# Side-chain replacements in a minibinder against a bacterial HAD family hydrolase

The target is a bacterial HAD family hydrolase: MQIRCAAFLFDLDGVLVDSRRVVERTCRRWALRHQLDPELVLRIAHGRRSRDTVKTAAPHLNTEEEAAWLDAAELADVDGLIALAGAGKLLATLPPDRWAVVTSCGRALAERRLSSVGLPLPQTLVTGEDVPHGKPAPDGYLLGARRLGRAVARCIVFEDAPAGIAAARAAGAQVVGVTSMVAASDLTGADATIRDFAALHVRPDGDDFVVSGLC

The starting minibinder is: DREERRRRQFREMIAAALKLRRRIRASGDGDSDSASLAWQLQILIANLRWIAKANPGLTPEFERLLRRLRRQ

Structure prediction before any mutation:
């Protein structure tokens, strides 16, 4: 199976960076602090901004204060972060104006996570702070495509979270699910899947790219 | 006191659930907003049930409050 695209829109966590251990520690600490179900909090948090997680899991709390606590805790903790296999090699081969990172993280956290695992900082970085509505709303992916100067329908999105796949589909992008966090059966709506980037192949074809190594 | 703090938190979460229900009814025909709010309410109720089970000395009181929430 192959997909043709003009540009690439990458989610960060679970796609370029495996942040599972940090997110689990932080979410579990936060849930314990507020006597909430930690497994439920983890499911809610997957692919969402901290403020959206707090509004959903604990609407009785001050959203801004608790989001700031979560963001600070994650920013302080880089233990166990690793790049997904093949991500660094892929990003090194793509022209800087043909890819973006679109993340629910804030800018400081996104930059710290990329740096911590030795991945390049994108020329175009869209964060949770840049959009009025987080995933599953399409706002981030629409903004990323706009900043690259490409029609979003000509972009390929890489996502690991159901909320992120919903965002990409709502934007009208082509979507590849990354099975780092959940099984392919939980990523309904993706056009294809990959485990990581190790077997992914991208070749230029005119002004486009042809992506292969997809399931 | 630890138990009183848990009772206060539980009552606050019940109040938040009632507020959310009112917002769902007021939003009416915004299917994206209404579905999102309904999912948030389901999550909050799941958390309330978890808290009730996690505090065995308070479980009958908390379950009673949950039943009253569902009837309203």
């Amino acid at each position: 199976m192959q997909i043709r695209c003009a540009a690439f829109l990458f989610d960060l966590d679970g796609v370029l960076v495996d942040s599972r251990r940090v997110v689990e520690r932080t979410c579990r600490r936060w849930a314990l602090r507020h006597q909430l179900d930690p497994e439920l909090v983890l499911r809610i948090a997957h692919g969402r901004r901290s403020r959206d997680t707090v509004k959903t899991a604990a609407p009785h709390l001050n959203t801004e204060e608790e989001a700031a606590w979560l963001d600070a805790a994650e920013l302080a903790d880089v233990d166990g972060l690793i790049a997904l296999a093949g991500a660094g090699k892929l990003l090194a081969t793509l022209p800087p104006d043909r890819w973006a990172v679109v993340t629910s993280c804030g800018r400081a956290l996104a930059e710290r996570r990329l740096s911590s695992v030795g991945l390049p900082l994108p020329q175009t970085l869209v964060t949770g702070e840049d959009v009025p509505h987080g995933k599953p709303a399409p706002d981030g992916y629409l903004l990323g495509a706009r900043r690259l100067g490409r029609a979003v329908a000509r972009c390929i999105v890489f996502e690991d979270a159901p909320a992120g796949i919903a965002a990409a589909r709502a934007a009208g992008a082509q979507v590849v699910g990354v099975t780092s966090m959940v099984a392919a059966s939980d990523l309904t709506g993706a056009d294809a899947t990959i485990r990581d980037f190790a077997a992914l192949h991208v070749r230029p074809d005119g002004d486009d790219f042809v992506v292969s190594g997809l399931c | 006191d630890r138990e009183e703090r848990r009772r206060r938190q539980f009552r606050e979460m019940i109040a938040a659930a009632l507020k959310l229900r009112r917002r769902i009814r007021a939003s009416g025909d915004g299917d994206s907003d209404s579905a999102s709010l309904a999912w948030q309410l389901q999550i909050l109720i799941a958390n309330l049930r978890w808290i009730a089970k996690a505090n065995p000395g308070l479980t009958p009181e908390f379950e009673r409050l949950l039943r009253r929430l569902r009837r309203q």

All structures and outcomes here are computed, so each verdict reflects a model's prediction rather than an experiment.

## Helix 2 beside target residues 35–38

The first candidate, W50Y in binder helix 2, has higher predicted affinity than the starting design and becomes the parent sequence. Trp50 lies against target Leu36, Asp37 and Pro38. Tyr50 keeps these contacts and adds target Gln35, although binder Met13 loses target Leu36. The smaller ring may fit this stretch more closely.

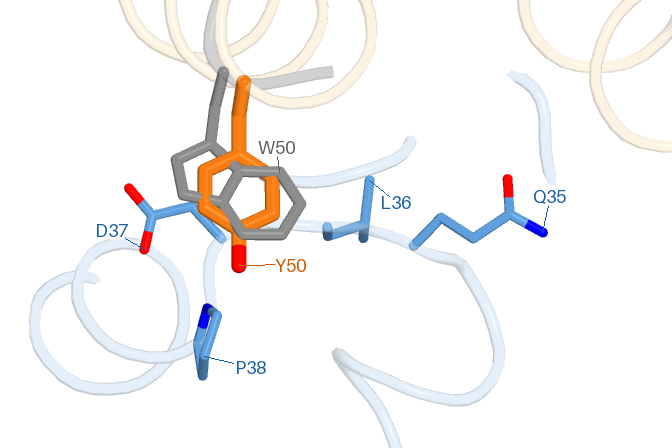
W50Y beside target Gln35, Leu36, Asp37 and Pro38, with the old side chain gray, the new one orange and target residues blue. Here and below, any dashes link polar atoms that lie close in one sampled model; the description keeps to bonds found in a majority of the models.

Y50F scores level with the parent sequence, so Tyr50 stays. Phenylalanine meets the same target residues, while binder Gln40 loses its contact with target Thr56. This suggests that the ring matters more than the hydroxyl.

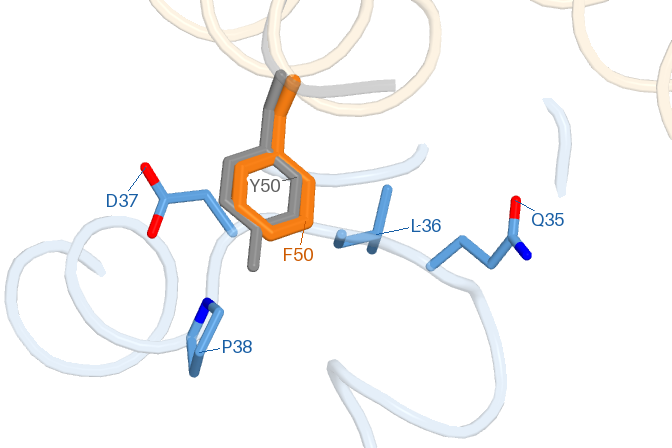
Y50F with target Gln35, Leu36, Asp37 and Pro38.

## Helix 1 opposite target Pro59 and His60

With A16R, predicted affinity decreases sharply. Binder Ala16 only grazes target Pro59, and the arginine candidate cannot be placed reliably on the target. A long, charged side chain may be hard to accommodate beside this loop.

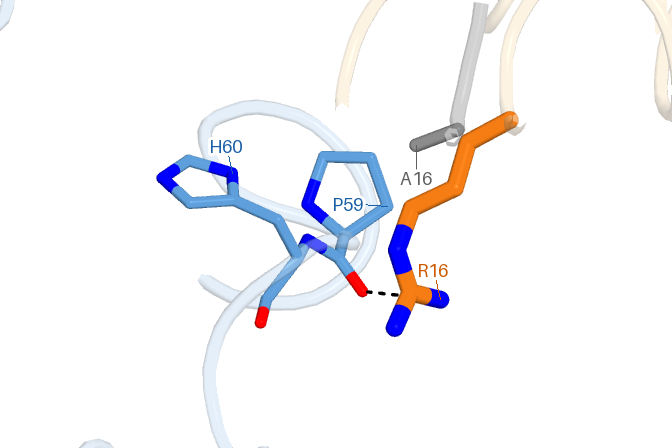
A16R near target Pro59 and His60.

E12F scores far below the parent sequence. Binder Glu12 has marginal contact with target His60, and phenylalanine leaves the binding mode uncertain. So slight a contact does not explain so large a loss.

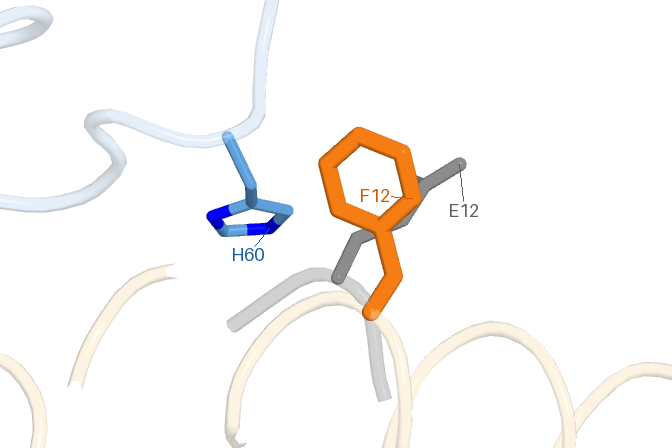
E12F next to target His60.

## Helix 2 across the target helices

W39Y leaves predicted affinity essentially unchanged and is not kept. Either ring at binder position 39 rests on target Thr56, although binder Tyr50 loses target Gln35 in the candidate. The larger indole appears unnecessary for covering the threonine.

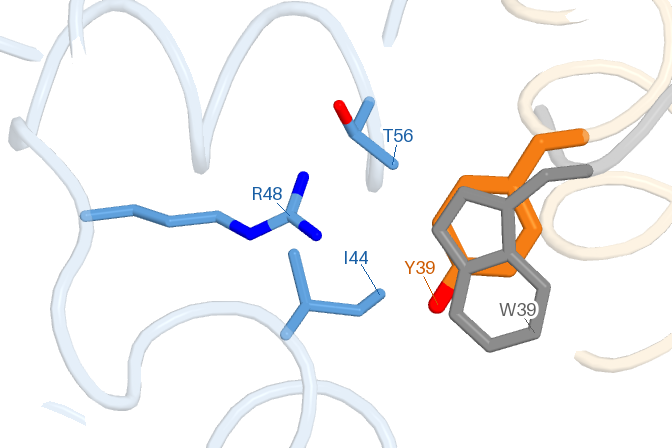
W39Y with target Ile44, Arg48 and Thr56.

A46V is far inferior by the score. Binder Ala46 lightly brushes target Leu40, whereas valine yields no dependable model of the complex. Its branched side chain may crowd the site or destabilize the helix, since valine favors helices less than alanine does.

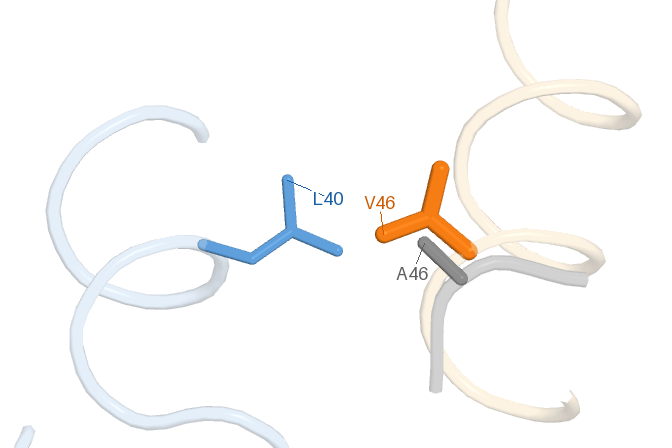
A46V opposite target Leu40.

Predicted affinity is lower for I43Y. Binder Ile43 nestles against target Leu40, Ile44 and Thr56, and tyrosine gives up Thr56. Binder Ala16 and Ala46 gain contact with target Pro59 and Leu40, respectively. However, binder Asn47 loses its hydrogen bond to the target Ala57 backbone, Tyr50 loses target Pro38, and Ile51 loses target Gln35. The bulky ring seems to shift the binder at its neighbors' expense.

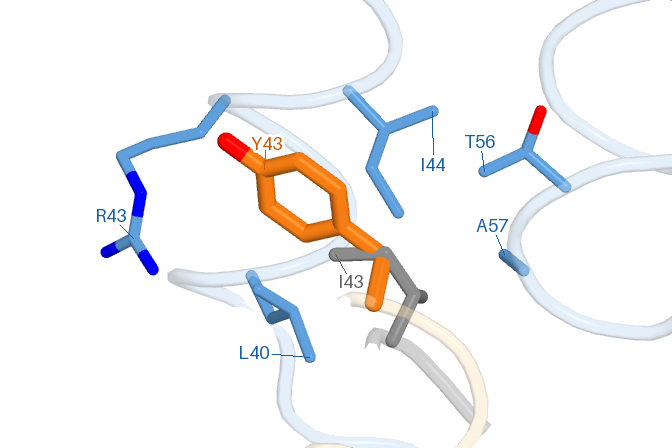
I43Y among target Leu40, Arg43, Ile44, Thr56 and Ala57.

## Both helices at the target loops

Q9F, in binder helix 1, greatly decreases predicted affinity. Gln9 hydrogen-bonds to the backbone of target His34, and the phenylalanine candidate has no well-defined bound position. Its ring cannot supply that bond, which may contribute to the loss.

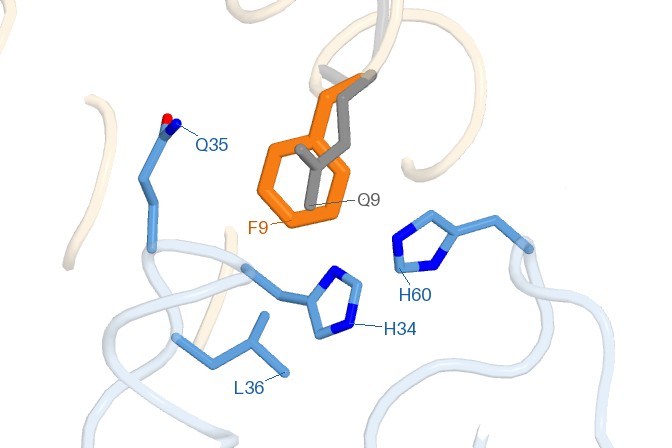
Q9F laid onto the parent sequence's pose, with target His34, Gln35, Leu36 and His60.

For Y50Q, in helix 2, predicted affinity is much lower. Binder Tyr50 spans target Gln35 through Pro38, but with glutamine the model settles on no convincing arrangement. A flexible polar amide probably cannot stand in for the flat aromatic surface.

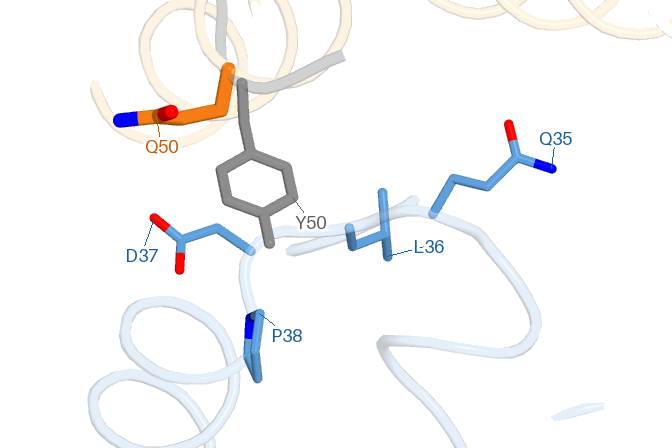
Y50Q superimposed on the parent sequence's pose, beside target Gln35 through Pro38.

Q9I scores below the parent sequence. Isoleucine gives up the hydrogen bond to the target His34 backbone and only skims His34 and Gln35. Binder Arg6 also loses its hydrogen bond to target Gln35, suggesting that a nonpolar residue here loosens a small polar network.

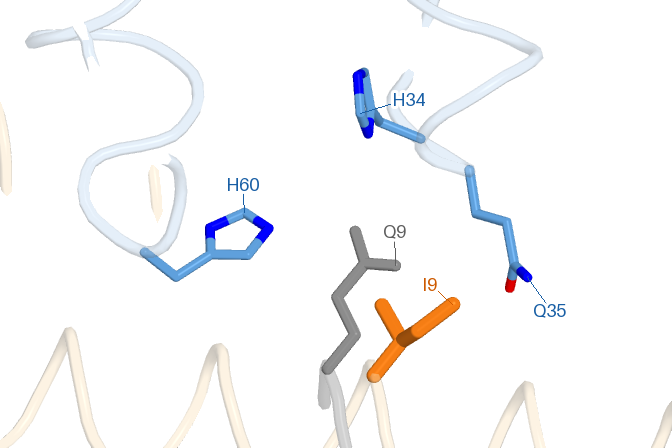
Q9I near target His34, Gln35 and His60.

The helix 1 replacement M13Y is markedly inferior by the score. Binder Met13 leans on target His60, while the tyrosine candidate's placement is too uncertain to assign contacts. Flexible methionine may adapt to a space that a rigid ring cannot.

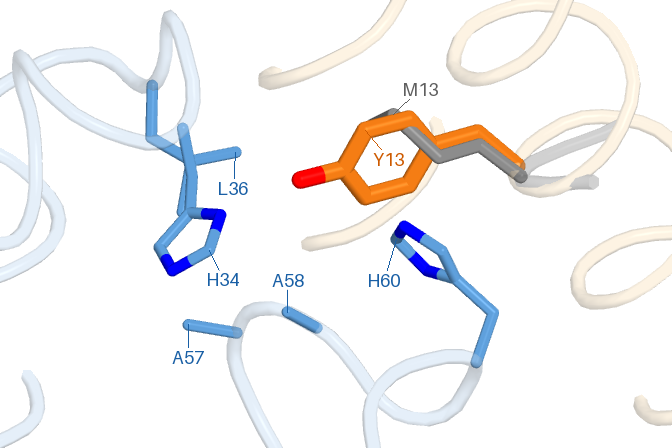
M13Y amid target His34, Leu36, Ala57, Ala58 and His60.

Predicted affinity decreases steeply with Q9H. The parent sequence has Gln9 bonded to the target His34 backbone, whereas histidine gives no trustworthy complex. Histidine can form hydrogen bonds, so the replacements at this position together suggest that glutamine's reach and shape matter as well as its polarity.

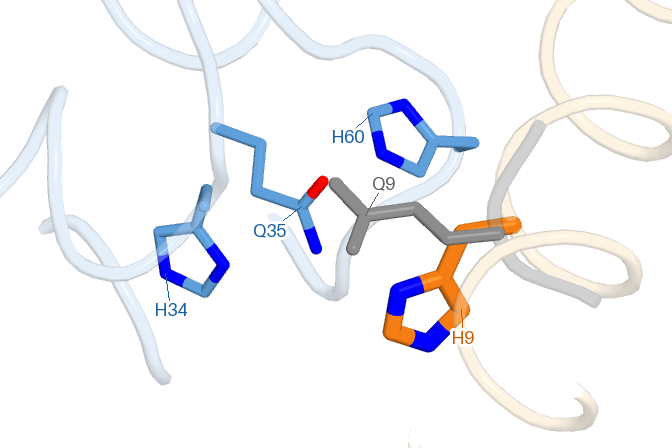
Q9H alongside target His34, Gln35 and His60.

N47K, in helix 2, scores far below the parent sequence. Binder Asn47 contacts target Leu36 and hydrogen-bonds to the backbones of target Asp37 and Ala57, bridging separate segments of the chain. No reliable binding geometry emerges with lysine. Being longer and able only to donate hydrogen bonds, it probably cannot reproduce the amide's bridge.

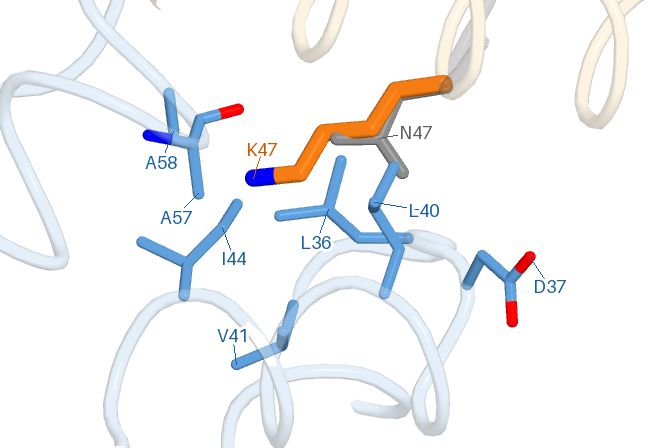
N47K overlaid on the parent sequence's pose, with target residues including Leu36, Asp37 and Ala57.

## Helix 2 near target Lys55 and Thr56

Q40R increases predicted affinity and joins W50Y in the parent sequence. Binder Gln40 sits against target Thr56, whereas Arg40 makes only glancing contact with target Lys55 and Thr56. These contacts do not account for the gain, and the neighboring lysine carries the same charge as arginine.

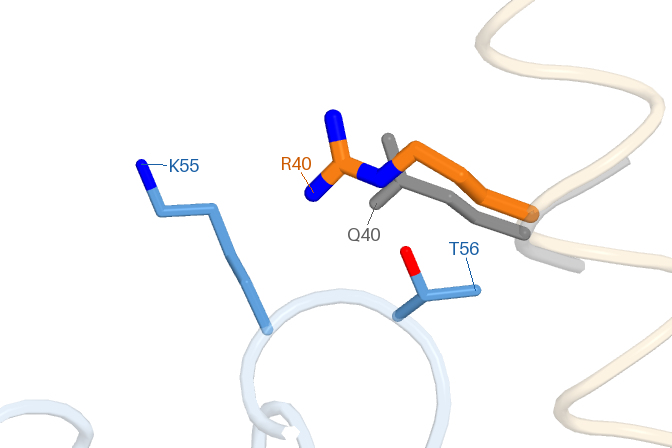
Q40R beside target Lys55 and Thr56.

## Helix 2 and its adjoining loop around target Gln35

N55H, in the binder loop after helix 2, scores about the same as the parent sequence and is not carried forward. Asn55 hydrogen-bonds to target Gln35, which histidine scarcely reaches. Binder Tyr50 also loses Gln35, while binder Gln9 and Trp39 gain target His60 and Ile44, respectively. These changes may offset one another.

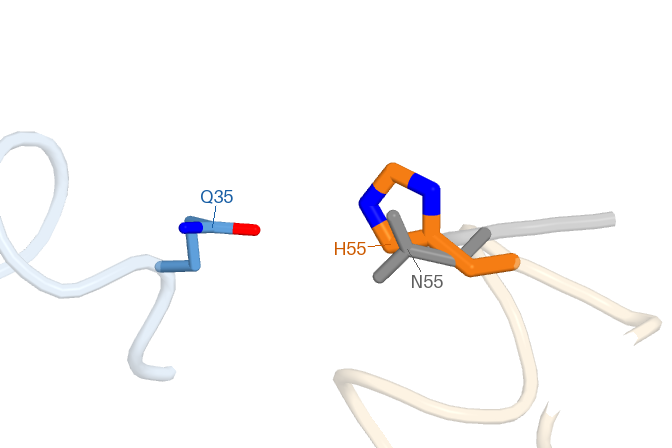
N55H near target Gln35.

I51F, in helix 2, is superior by the score and enters the parent sequence. Both isoleucine and phenylalanine lie against target Gln35, so no new partner explains the improvement. The flat ring may simply cover the glutamine more effectively.

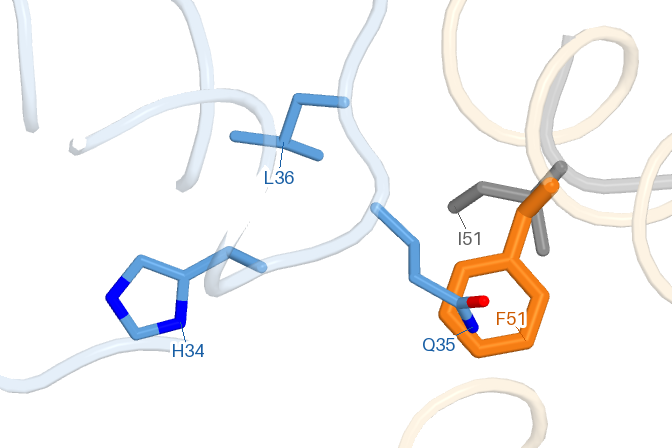
I51F with target His34, Gln35 and Leu36.

With Y50V, predicted affinity is far lower, and tyrosine is retained. Binder Tyr50 covers target Gln35, Leu36, Asp37 and Pro38, but valine reaches only Asp37. A small hydrophobic group appears insufficient, consistent with a need for an aromatic ring here.

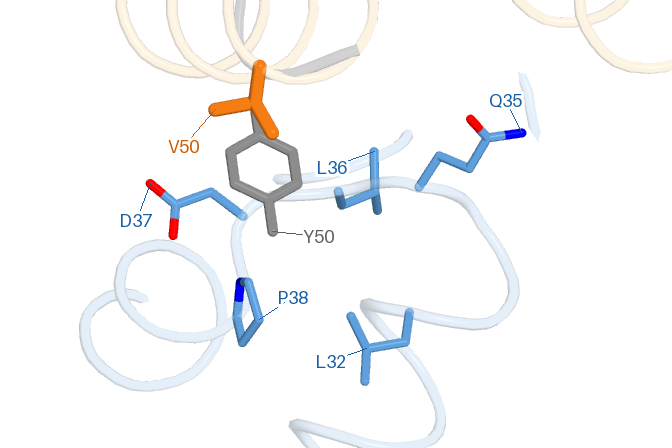
Y50V facing target Leu32 and Gln35 through Pro38.

## The interface as a whole

The best design, Q40R/W50Y/I51F, scores far above the starting minibinder and has a confidently predicted interface: DREERRRRQFREMIAAALKLRRRIRASGDGDSDSASLAWRLQILIANLRYFAKANPGLTPEFERLLRRLRRQ

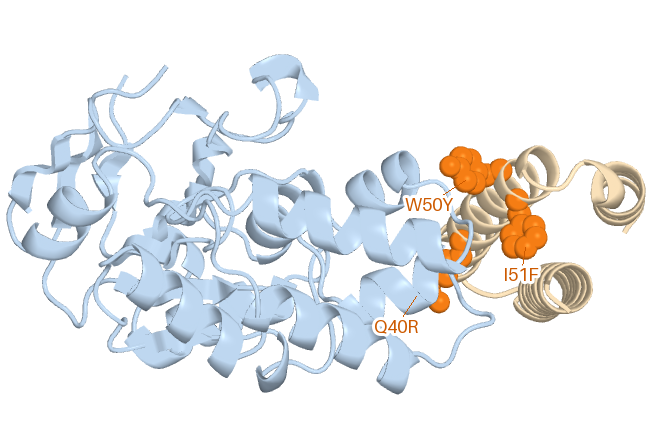
The final complex, with the target pale blue, the binder pale orange and the Q40R/W50Y/I51F side chains as orange spheres.

The predictions favor an interface carried mainly by binder helix 2. Position 50 is best served by a single aromatic ring, tyrosine or phenylalanine, across target Gln35 through Pro38, with phenylalanine at 51 against Gln35. Asparagine at 47 links the target Asp37 and Ala57 backbones, and isoleucine at 43 suits the patch of target Leu40, Ile44 and Thr56. Position 39 accepts tryptophan or tyrosine, and arginine is preferred to glutamine at 40 for unclear reasons. In helix 1, the predictions favor keeping Gln9, although its hydrogen bond is not evident in the final model, and Met13 against target His60. Binder Arg6 and Leu44 contact target Gln35 and Pro59, respectively, but remain untested.

The predictions disfavor enlarging binder Ala16 to arginine or Ala46 to valine, introducing the tested rings at 9, 12, 13 or 43, putting isoleucine at 9 or lysine at 47, and removing the ring at 50. Even positions with little target contact can be costly to change.